The starting design is an 81-residue helical minibinder that lays its second helix against a pyridoxamine 5'-phosphate oxidase family protein from Cryobacterium. All structures and binding outcomes described here come from computation, not experiment.

Target sequence: MGLLNEQQLTLVGELDQRLRWEAELESVFAAVVPGWYGRLLSSLILATGNAHVLYLSASYLLEGSAFSLNAALFTNKLYVRATVTGTQGTESGDRAEPSVTALSRSSLTSMRLSCDHDAFDQTTPWPGSIRLTLVFARDLAVSLPLGAARTEAGDAELHALVTTSRASLER

Starting binder sequence: SREALEELEERLLEFVKDLAEEEMEEAEREGASEEEKLAIKVKKFRLEFMIDWMFGYLFSKGDEVTREDVEEVLDRFFASL

The two are predicted to dock like this:
């Protein structure tokens, strides 16, 4: 029982940067980061331990004052799903409780995918933008990427995720 | 201005660095436990996290940043020390 150690703090920083980018949180949180965000980061560290994050996607949606944050995080062995819902700009929303679920990646039952690369196009790199839906046991599904933000690194990670997910299905 | 905000962010980060160094030096002189030293590191991380987020917000507003926006950010930061 104690505070986060230096290795865990480094991972928190890395998760914060990835979540901030993926869910475009800088334009949403204004000057004050809500209290649930720190609890989300803590819960993600608890769920993943020190496992390397292979892919992370996230989105933040706001309809009026009602918000939902969704994140999907993959390690070598786990799919970690996180959800936070509440009302933005209120104390009750600030106290929203993150829901974090971890599933074994070996429970993957199917995947559906597409990409926008034309096989005959010699000017852009394959496979381009990937859309991926993974279905796990109990019909839990996730469609990736969750948000609109894209980087070359994120695209490459999603491509690698397709590769390892295909390998999982082949077993 | 963007240049003024960048300078302010740098000054706040330097302030946090100096504060953490002073607290760590005092802790070591007083024979603090490893847990007490870790608490200083966690505080430094928290303050750096706040600065990074607050200035990300200000930069996202660009030319729409007001004096009141900056003052609110600074008030919240110093209240959290």
């Amino acid at each position: 029982m104690g505070l986060l150690n230096e290795q865990q703090l480094t991972l928190v920083g890395e998760l914060d940067q990835r979540l901030r980018w993926e869910a475009e949180l800088e334009s949403v949180f204004a000057a004050v980061v809500p209290g649930w965000y720190g609890r989300l980061l803590s819960s993600l560290i608890l769920a993943t331990g020190n496992a390397h994050v292979l892919y992370l996607s996230a989105s933040y949606l706001l309809e009026g004052s009602a918000f939902s944050l969704n994140a999907a995080l993959f390690t070598n062995k786990l799919y970690v799903r996180a959800t936070v819902t509440g009302t933005q700009g209120t104390e009750s929303g600030d106290r929203a409780e993150p829901s974090v679920t971890a599933l074994s990646r070996s429970s993957l039952t199917s995947m559906r995918l597409s990409c926008d690369h034309d096989a005959f196009d010699q000017t852009t790199p394959w496979p381009g933008s990937i859309r991926l839906t993974l279905v796990f046991a109990r019909d839990l599904a996730v469609s990736l990427p969750l948000g609109a933000a894209r980087t070359e690194a994120g695209d490459a990670e999603l491509h690698a995720l397709v590769t390892t997910s295909r390998a999982s299905l082949e077993r | 201005s963007r240049e003024a905000l960048e300078e302010l962010e740098e000054r706040l980060l330097e302030f946090v660095k100096d504060l953490a160094e002073e607290e760590m030096e005092e802790a070591e002189r007083e024979g603090a436990s490893e847990e007490e030293k870790l608490a200083i590191k966690v505080k430094k991380f928290r303050l750096e996290f706040m600065i990074d987020w607050m200035f990300g917000y200000l930069f996202s507003k660009g030319d729409e940043v007001t004096r009141e926006d900056v003052e609110e950010v600074l008030d919240r930061f110093f209240a959290s020390l």

Along that helix, binder Leu38, Lys41 and Val42 meet the target's N-terminal residues, and Phe45 rests against a target helix. Binder Phe49, Asp52, Trp53 and Tyr57 cover an adjoining patch that includes target Asp16, Arg20, Tyr37 and the loop from Phe29 to Val33. Arg76 reaches the same loop from the binder's third helix. Each variant carries substitutions in the parent sequence, meaning the best binder so far, and is compared with it.

## Variant 1

In p.Ala39Ile+p.Phe49Tyr+p.Tyr57His, the original alanine grazes target Leu3, the phenylalanine lies against Asp16, Val33 and Tyr37, and the tyrosine covers Ala30 and Ala31. Where these substitutions are made, predicted affinity is roughly preserved, and the parent sequence stays.

The binder docks differently, however, with hydrogen bonds from Tyr49 to target Arg18 and from His57 to target Glu152, while Ile39 has no steady partner. The tie therefore says little about what the original site tolerates.

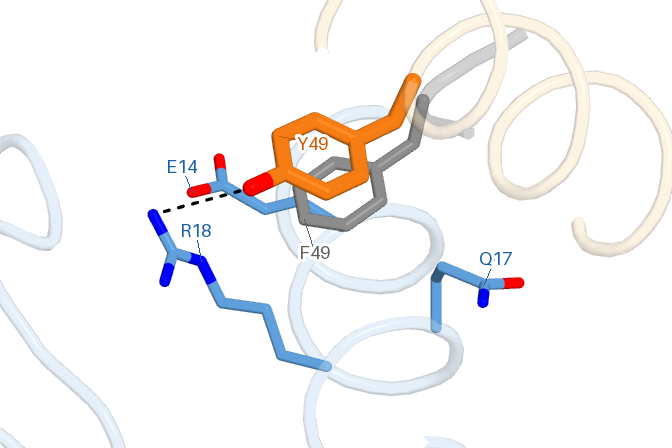
The p.Phe49Tyr site with the old binder laid onto the new pose, showing the old side chain in gray, the new in orange, and target Glu14, Gln17 and Arg18 in blue. In every panel, a dashed line is a polar contact in that particular model; a bond that most other predictions lack is treated as absent in the text.

## Variant 2

The set p.Leu38Val+p.Phe45Met+p.Phe49Tyr alters Phe49 along with Leu38, which touches target Leu3 and Asn5, and Phe45, which covers target Leu9, Val12 and Gly13. The prediction: a worse binder. No reliable pose emerges, but a shorter valine and a flexible methionine may cover the nonpolar surface less well.

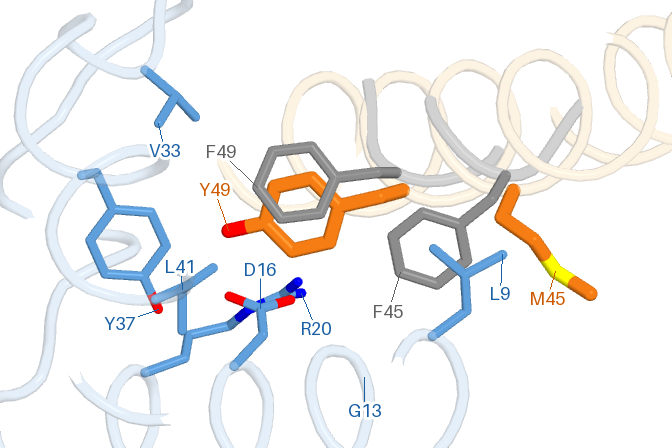
The p.Phe49Tyr+p.Phe45Met pair laid onto the parent pose, near target Leu9, Asp16, Val33 and Tyr37.

## Variant 3

In p.Ala39Met+p.Asp52Glu+p.Arg76Ile, the outgoing aspartate forms a salt bridge with target Arg20 and a hydrogen bond with Gln17, close to the like-charged Asp16. The arginine leans on target Val32, and the alanine is peripheral. Modelled engagement of the target wanes. The pose is uncertain, though glutamate's extra methylene could misplace the charge between attractive and repulsive neighbours.

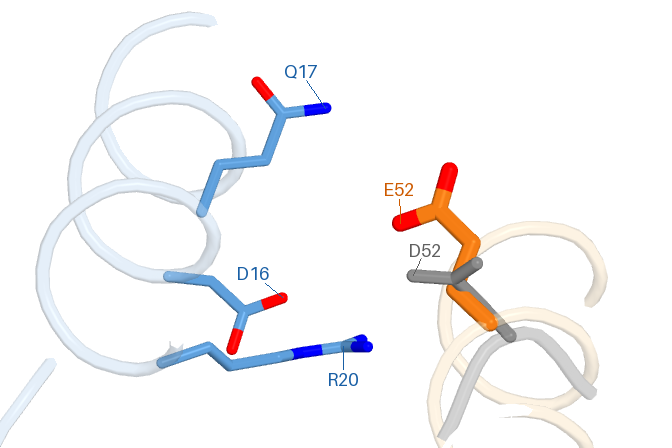
The p.Asp52Glu site with target Asp16, Gln17 and Arg20.

## Variant 4

The pair p.Phe45Met+p.Arg76Ala replaces the ring on target Leu9, Val12 and Gly13 and the long side chain on target Val32. Taken as a unit, it appears to disfavor predicted binding. The binder cannot be placed with confidence, and lost packing at either site could be responsible.

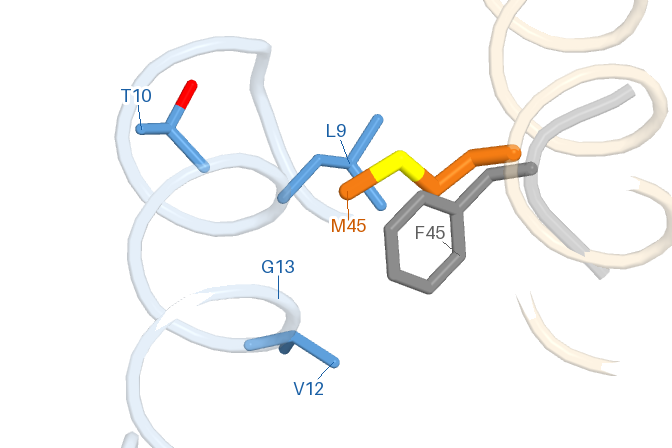
The p.Phe45Met site with target Leu9, Thr10, Val12 and Gly13.

## Variant 5

With p.Lys41Arg+p.Val42Lys, the changes fall on a salt bridge to target Glu6 and a nonpolar contact with target Leu3. This variant is expected to bind the target less well, and its placement is unresolved. Arginine retains the positive charge, so putting lysine beside a leucine seems the likelier liability.

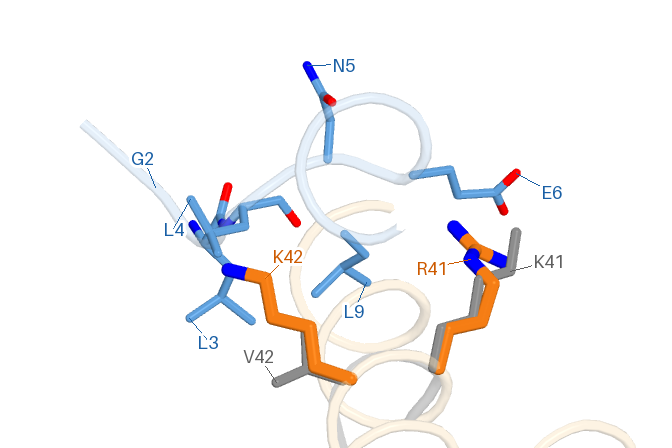
The p.Lys41Arg+p.Val42Lys pair laid onto the parent pose, near target Leu3, Glu6 and Leu9.

## Variant 6

The set p.Phe49Tyr+p.Trp53Glu+p.Tyr57Phe changes three neighbouring aromatics. The central Trp53 hydrogen-bonds to target Asp16 and contacts Arg20, Leu25, Phe29, Val33 and Tyr37. Once these substitutions are introduced, the design becomes a weaker binder in the model, without a dependable pose. A carboxylate is probably a poor replacement for an indole in such nonpolar surroundings, especially near target Asp16.

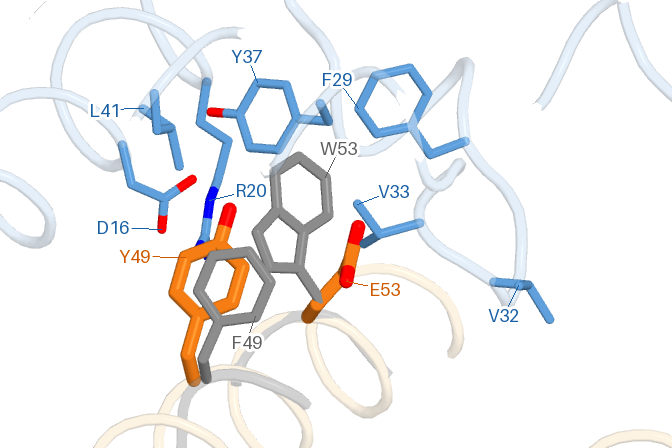
The p.Phe49Tyr+p.Trp53Glu pair laid onto the parent pose, near target Asp16, Arg20, Phe29, Val33 and Tyr37.

## Variant 7

The pair p.Leu38Tyr+p.Tyr57Gln exchanges the leucine on target Leu3 and Asn5 and the ring over target Ala30 and Ala31. Where both changes are made, computed affinity slips. The new contacts are uncertain, but tyrosine may crowd the target's N-terminus, and glutamine offers the alanines no broad nonpolar face.

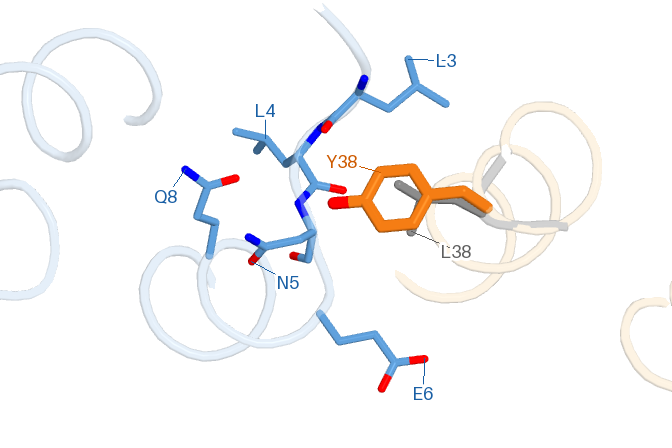
The p.Leu38Tyr substitution laid onto the parent pose, near target Leu3, Leu4 and Asn5.

## Variant 8

In p.Val42Trp+p.Gly56Lys+p.Arg76Trp, the valine being replaced touches target Leu3, the glycine brushes Glu26, and the arginine meets Val32. The computed result: a worse binder. Added bulk may keep the helices from seating, although there is no trustworthy pose to confirm this.

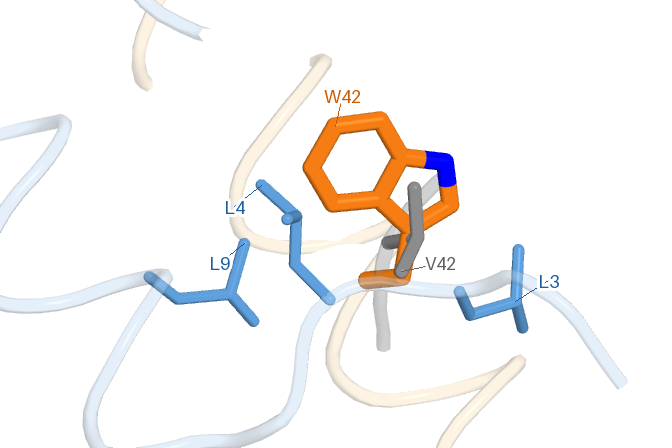
The p.Val42Trp site with target Leu3, Leu4 and Leu9.

## Variant 9

The set p.Phe49Ala+p.Asp52Ser+p.Arg76Tyr involves the ring on target Val33 and Tyr37, the salt bridge to Arg20 and the contact with Val32. Predicted engagement wanes, and the docking is ill defined. Alanine cannot fill a ring's space and serine cannot form an ion pair, so either loss might contribute.

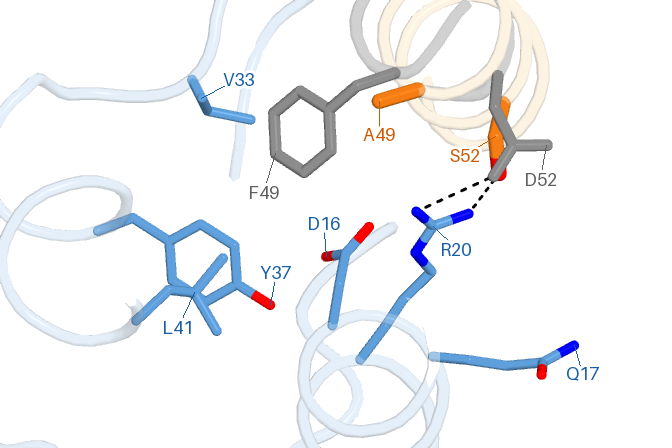
The p.Phe49Ala+p.Asp52Ser sites with target Asp16, Arg20, Val33 and Tyr37.

## Variant 10

With p.Leu38Ile+p.Phe45Leu+p.Phe49Leu, the residues facing target Leu3, Val12 and Tyr37, respectively, all remain hydrophobic. Taken together, the substitutions appear to disfavor binding in the model. No convincing pose is found, which suggests that shape matters here as well as hydrophobicity.

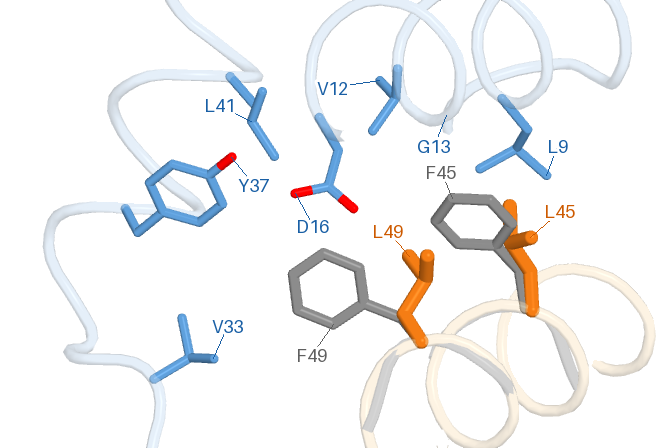
The p.Phe45Leu+p.Phe49Leu pair laid onto the parent pose, near target Leu9, Val12, Val33 and Tyr37.

## Variant 11

The set p.Leu38Asn+p.Gly56Gln+p.Tyr57Trp replaces the leucine on target Leu3 and Asn5, the glycine near Glu26 and the tyrosine over Ala30 and Ala31. This variant is predicted to bind far better and becomes the parent sequence.

Asn38 hydrogen-bonds to the backbone of target Leu4, Trp57 covers the same two alanines, and Gln56 only skims target Arg20. Binder Val42 and Met54 gain contacts with target Leu9 and Ala31, respectively, while Asp52 loses its hydrogen bond to target Gln17. An amide suits exposed loop backbone, and a broad indole suits small nonpolar side chains. Both may help, but their contributions cannot be separated.

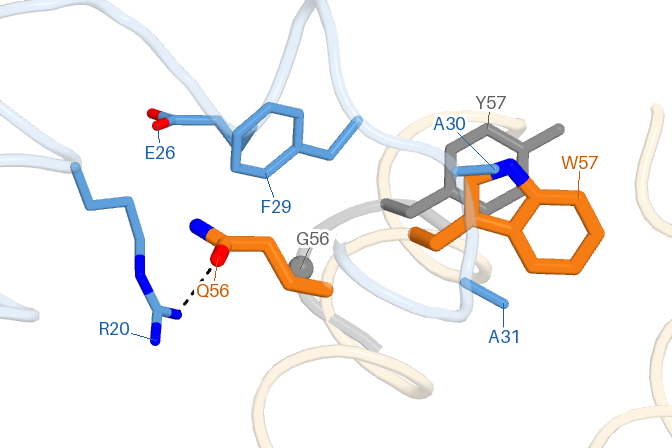
The p.Gly56Gln+p.Tyr57Trp sites with target Arg20, Glu26, Phe29, Ala30 and Ala31.

## Variant 12

In p.Val42Leu+p.Trp53Phe, the parent valine touches target Leu3 and Leu9, and the tryptophan lies among Arg20, Phe29, Val33 and Tyr37. Once the pair is introduced, the binder is expected to be weaker. It adopts another pose, with Leu42 on target Val12 and Phe53 against target Gln17, Trp21 and Thr151. The smaller ring may be unable to anchor the original arrangement.

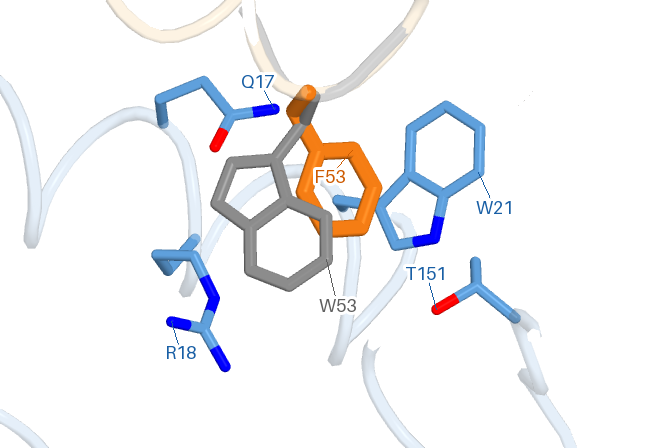
The p.Trp53Phe site with the old binder laid onto the new pose, near target Gln17, Arg18, Trp21 and Thr151.

## Variant 13

The pair p.Phe49Gln+p.Gln56Glu changes the ring that contacts target Asp16, Val33, Tyr37 and Leu41, and the glutamine at the edge of Arg20. Where these substitutions are made, predicted affinity falls steeply. The pose is unresolved, but an amide likely fits this largely nonpolar pocket poorly.

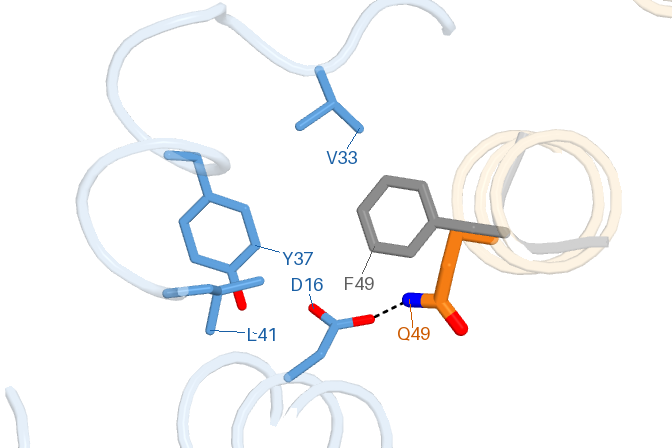
The p.Phe49Gln site with target Asp16, Val33, Tyr37 and Leu41.

## Variant 14

The same pocket-filling ring and peripheral glutamine change in p.Phe49His+p.Gln56Met. The modelled outcome: a far worse binder, again with no reliable placement. Histidine is aromatic but smaller and more polar than phenylalanine, so a ring alone may not suffice, although the methionine could share the blame.

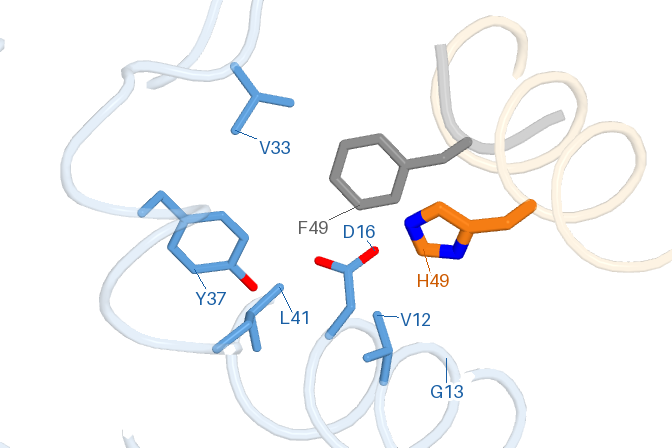
The p.Phe49His site with target Asp16, Val33, Tyr37 and Leu41.

## Variant 15

In p.Glu35Gln+p.Met54Ala, the glutamate scarcely reaches target Met1, and the methionine rests on target Ala31. Predicted engagement intensifies greatly, and this variant becomes the parent sequence.

Gln35 only brushes target Gly2, and Ala54 keeps the Ala31 contact. Binder Trp53 gains a hydrogen bond to the backbone of target Val32, while Val42 and Phe45 lose contact with target Leu9 and Gly13, respectively. Trimming the methionine may let the target loop settle around Trp53. Removing a negative charge near an acidic target could also help.

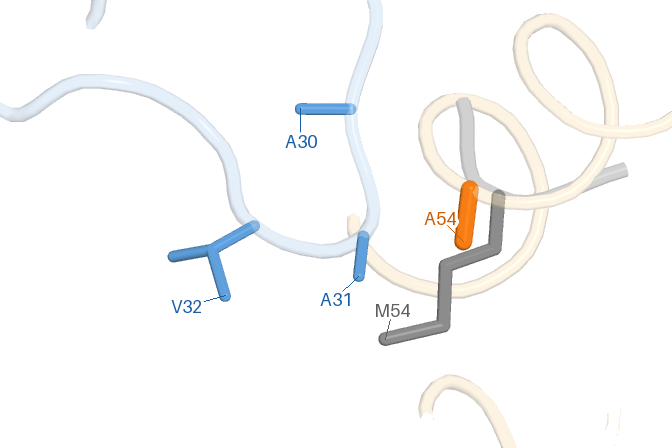
The p.Met54Ala site with target Ala30, Ala31 and Val32.

## Variant 16

The pair p.Trp53Tyr+p.Gln56His replaces the indole that bonds to target Val32 and nestles among Arg20, Val28, Phe29, Val33, Pro34 and Tyr37, along with a glutamine now resting on Phe29. Taken together, the changes appear to disfavor predicted binding strongly. The binder shifts, placing Tyr53 on target Trp21 and Ala153 and leaving His56 without a steady contact. Tyrosine probably cannot reproduce both the indole's area and its hydrogen-bond geometry.

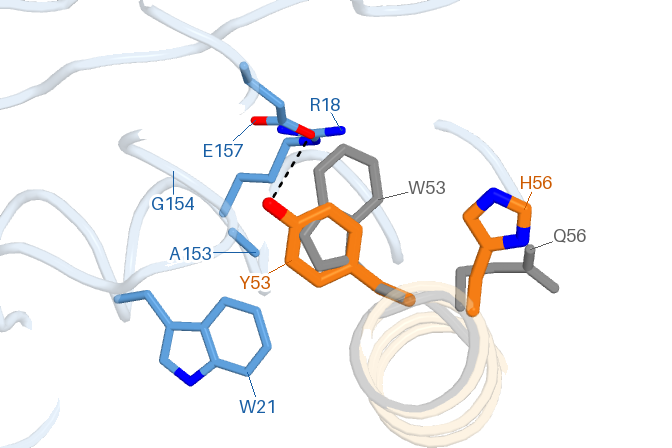
The p.Trp53Tyr+p.Gln56His sites with the old binder laid onto the new pose, near target Arg18, Trp21 and Ala153.

## The resulting design

The best design is variant 15, which carries p.Glu35Gln+p.Leu38Asn+p.Met54Ala+p.Gly56Gln+p.Tyr57Trp. It has a confidently modelled interface and is predicted to bind far better than the starting design.

Final sequence: SREALEELEERLLEFVKDLAEEEMEEAEREGASEQEKNAIKVKKFRLEFMIDWAFQWLFSKGDEVTREDVEEVLDRFFASL

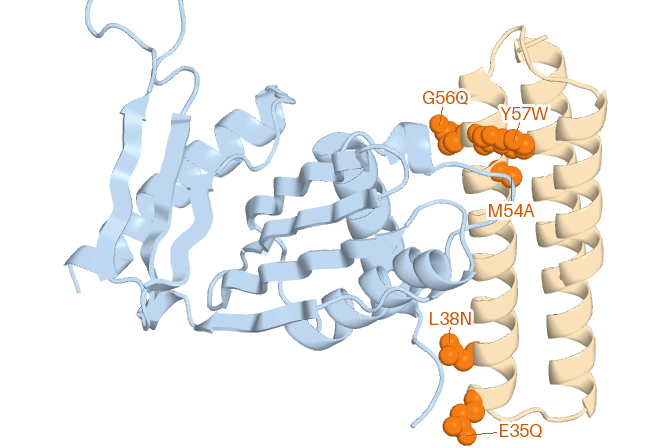
The final complex, with the target in pale blue, the binder in pale orange and side chains that differ from the start as orange spheres.

The predictions favor an aromatic stripe along the binder's second helix: Phe45 on target Leu9 and Val12, Phe49 against target Val33, Tyr37 and Leu41, Trp53 bonded to the backbone of target Val32, and Trp57 across target Phe29 to Ala31. The favored design keeps position 54 small beside that loop, which binder Gln56, Glu72, Val73 and Arg76 also touch. Polar contacts flank the stripe, pairing binder Asn38 with the backbone of target Leu4, Lys41 with target Glu6, and Asp52 with target Arg20.

Because every variant combines substitutions, preferences at single positions remain inferences. With that limit, the predictions argue against smaller or more polar replacements for Phe45, Phe49 and Trp53, larger or charged residues at position 42, and replacing Asp52 or Arg76.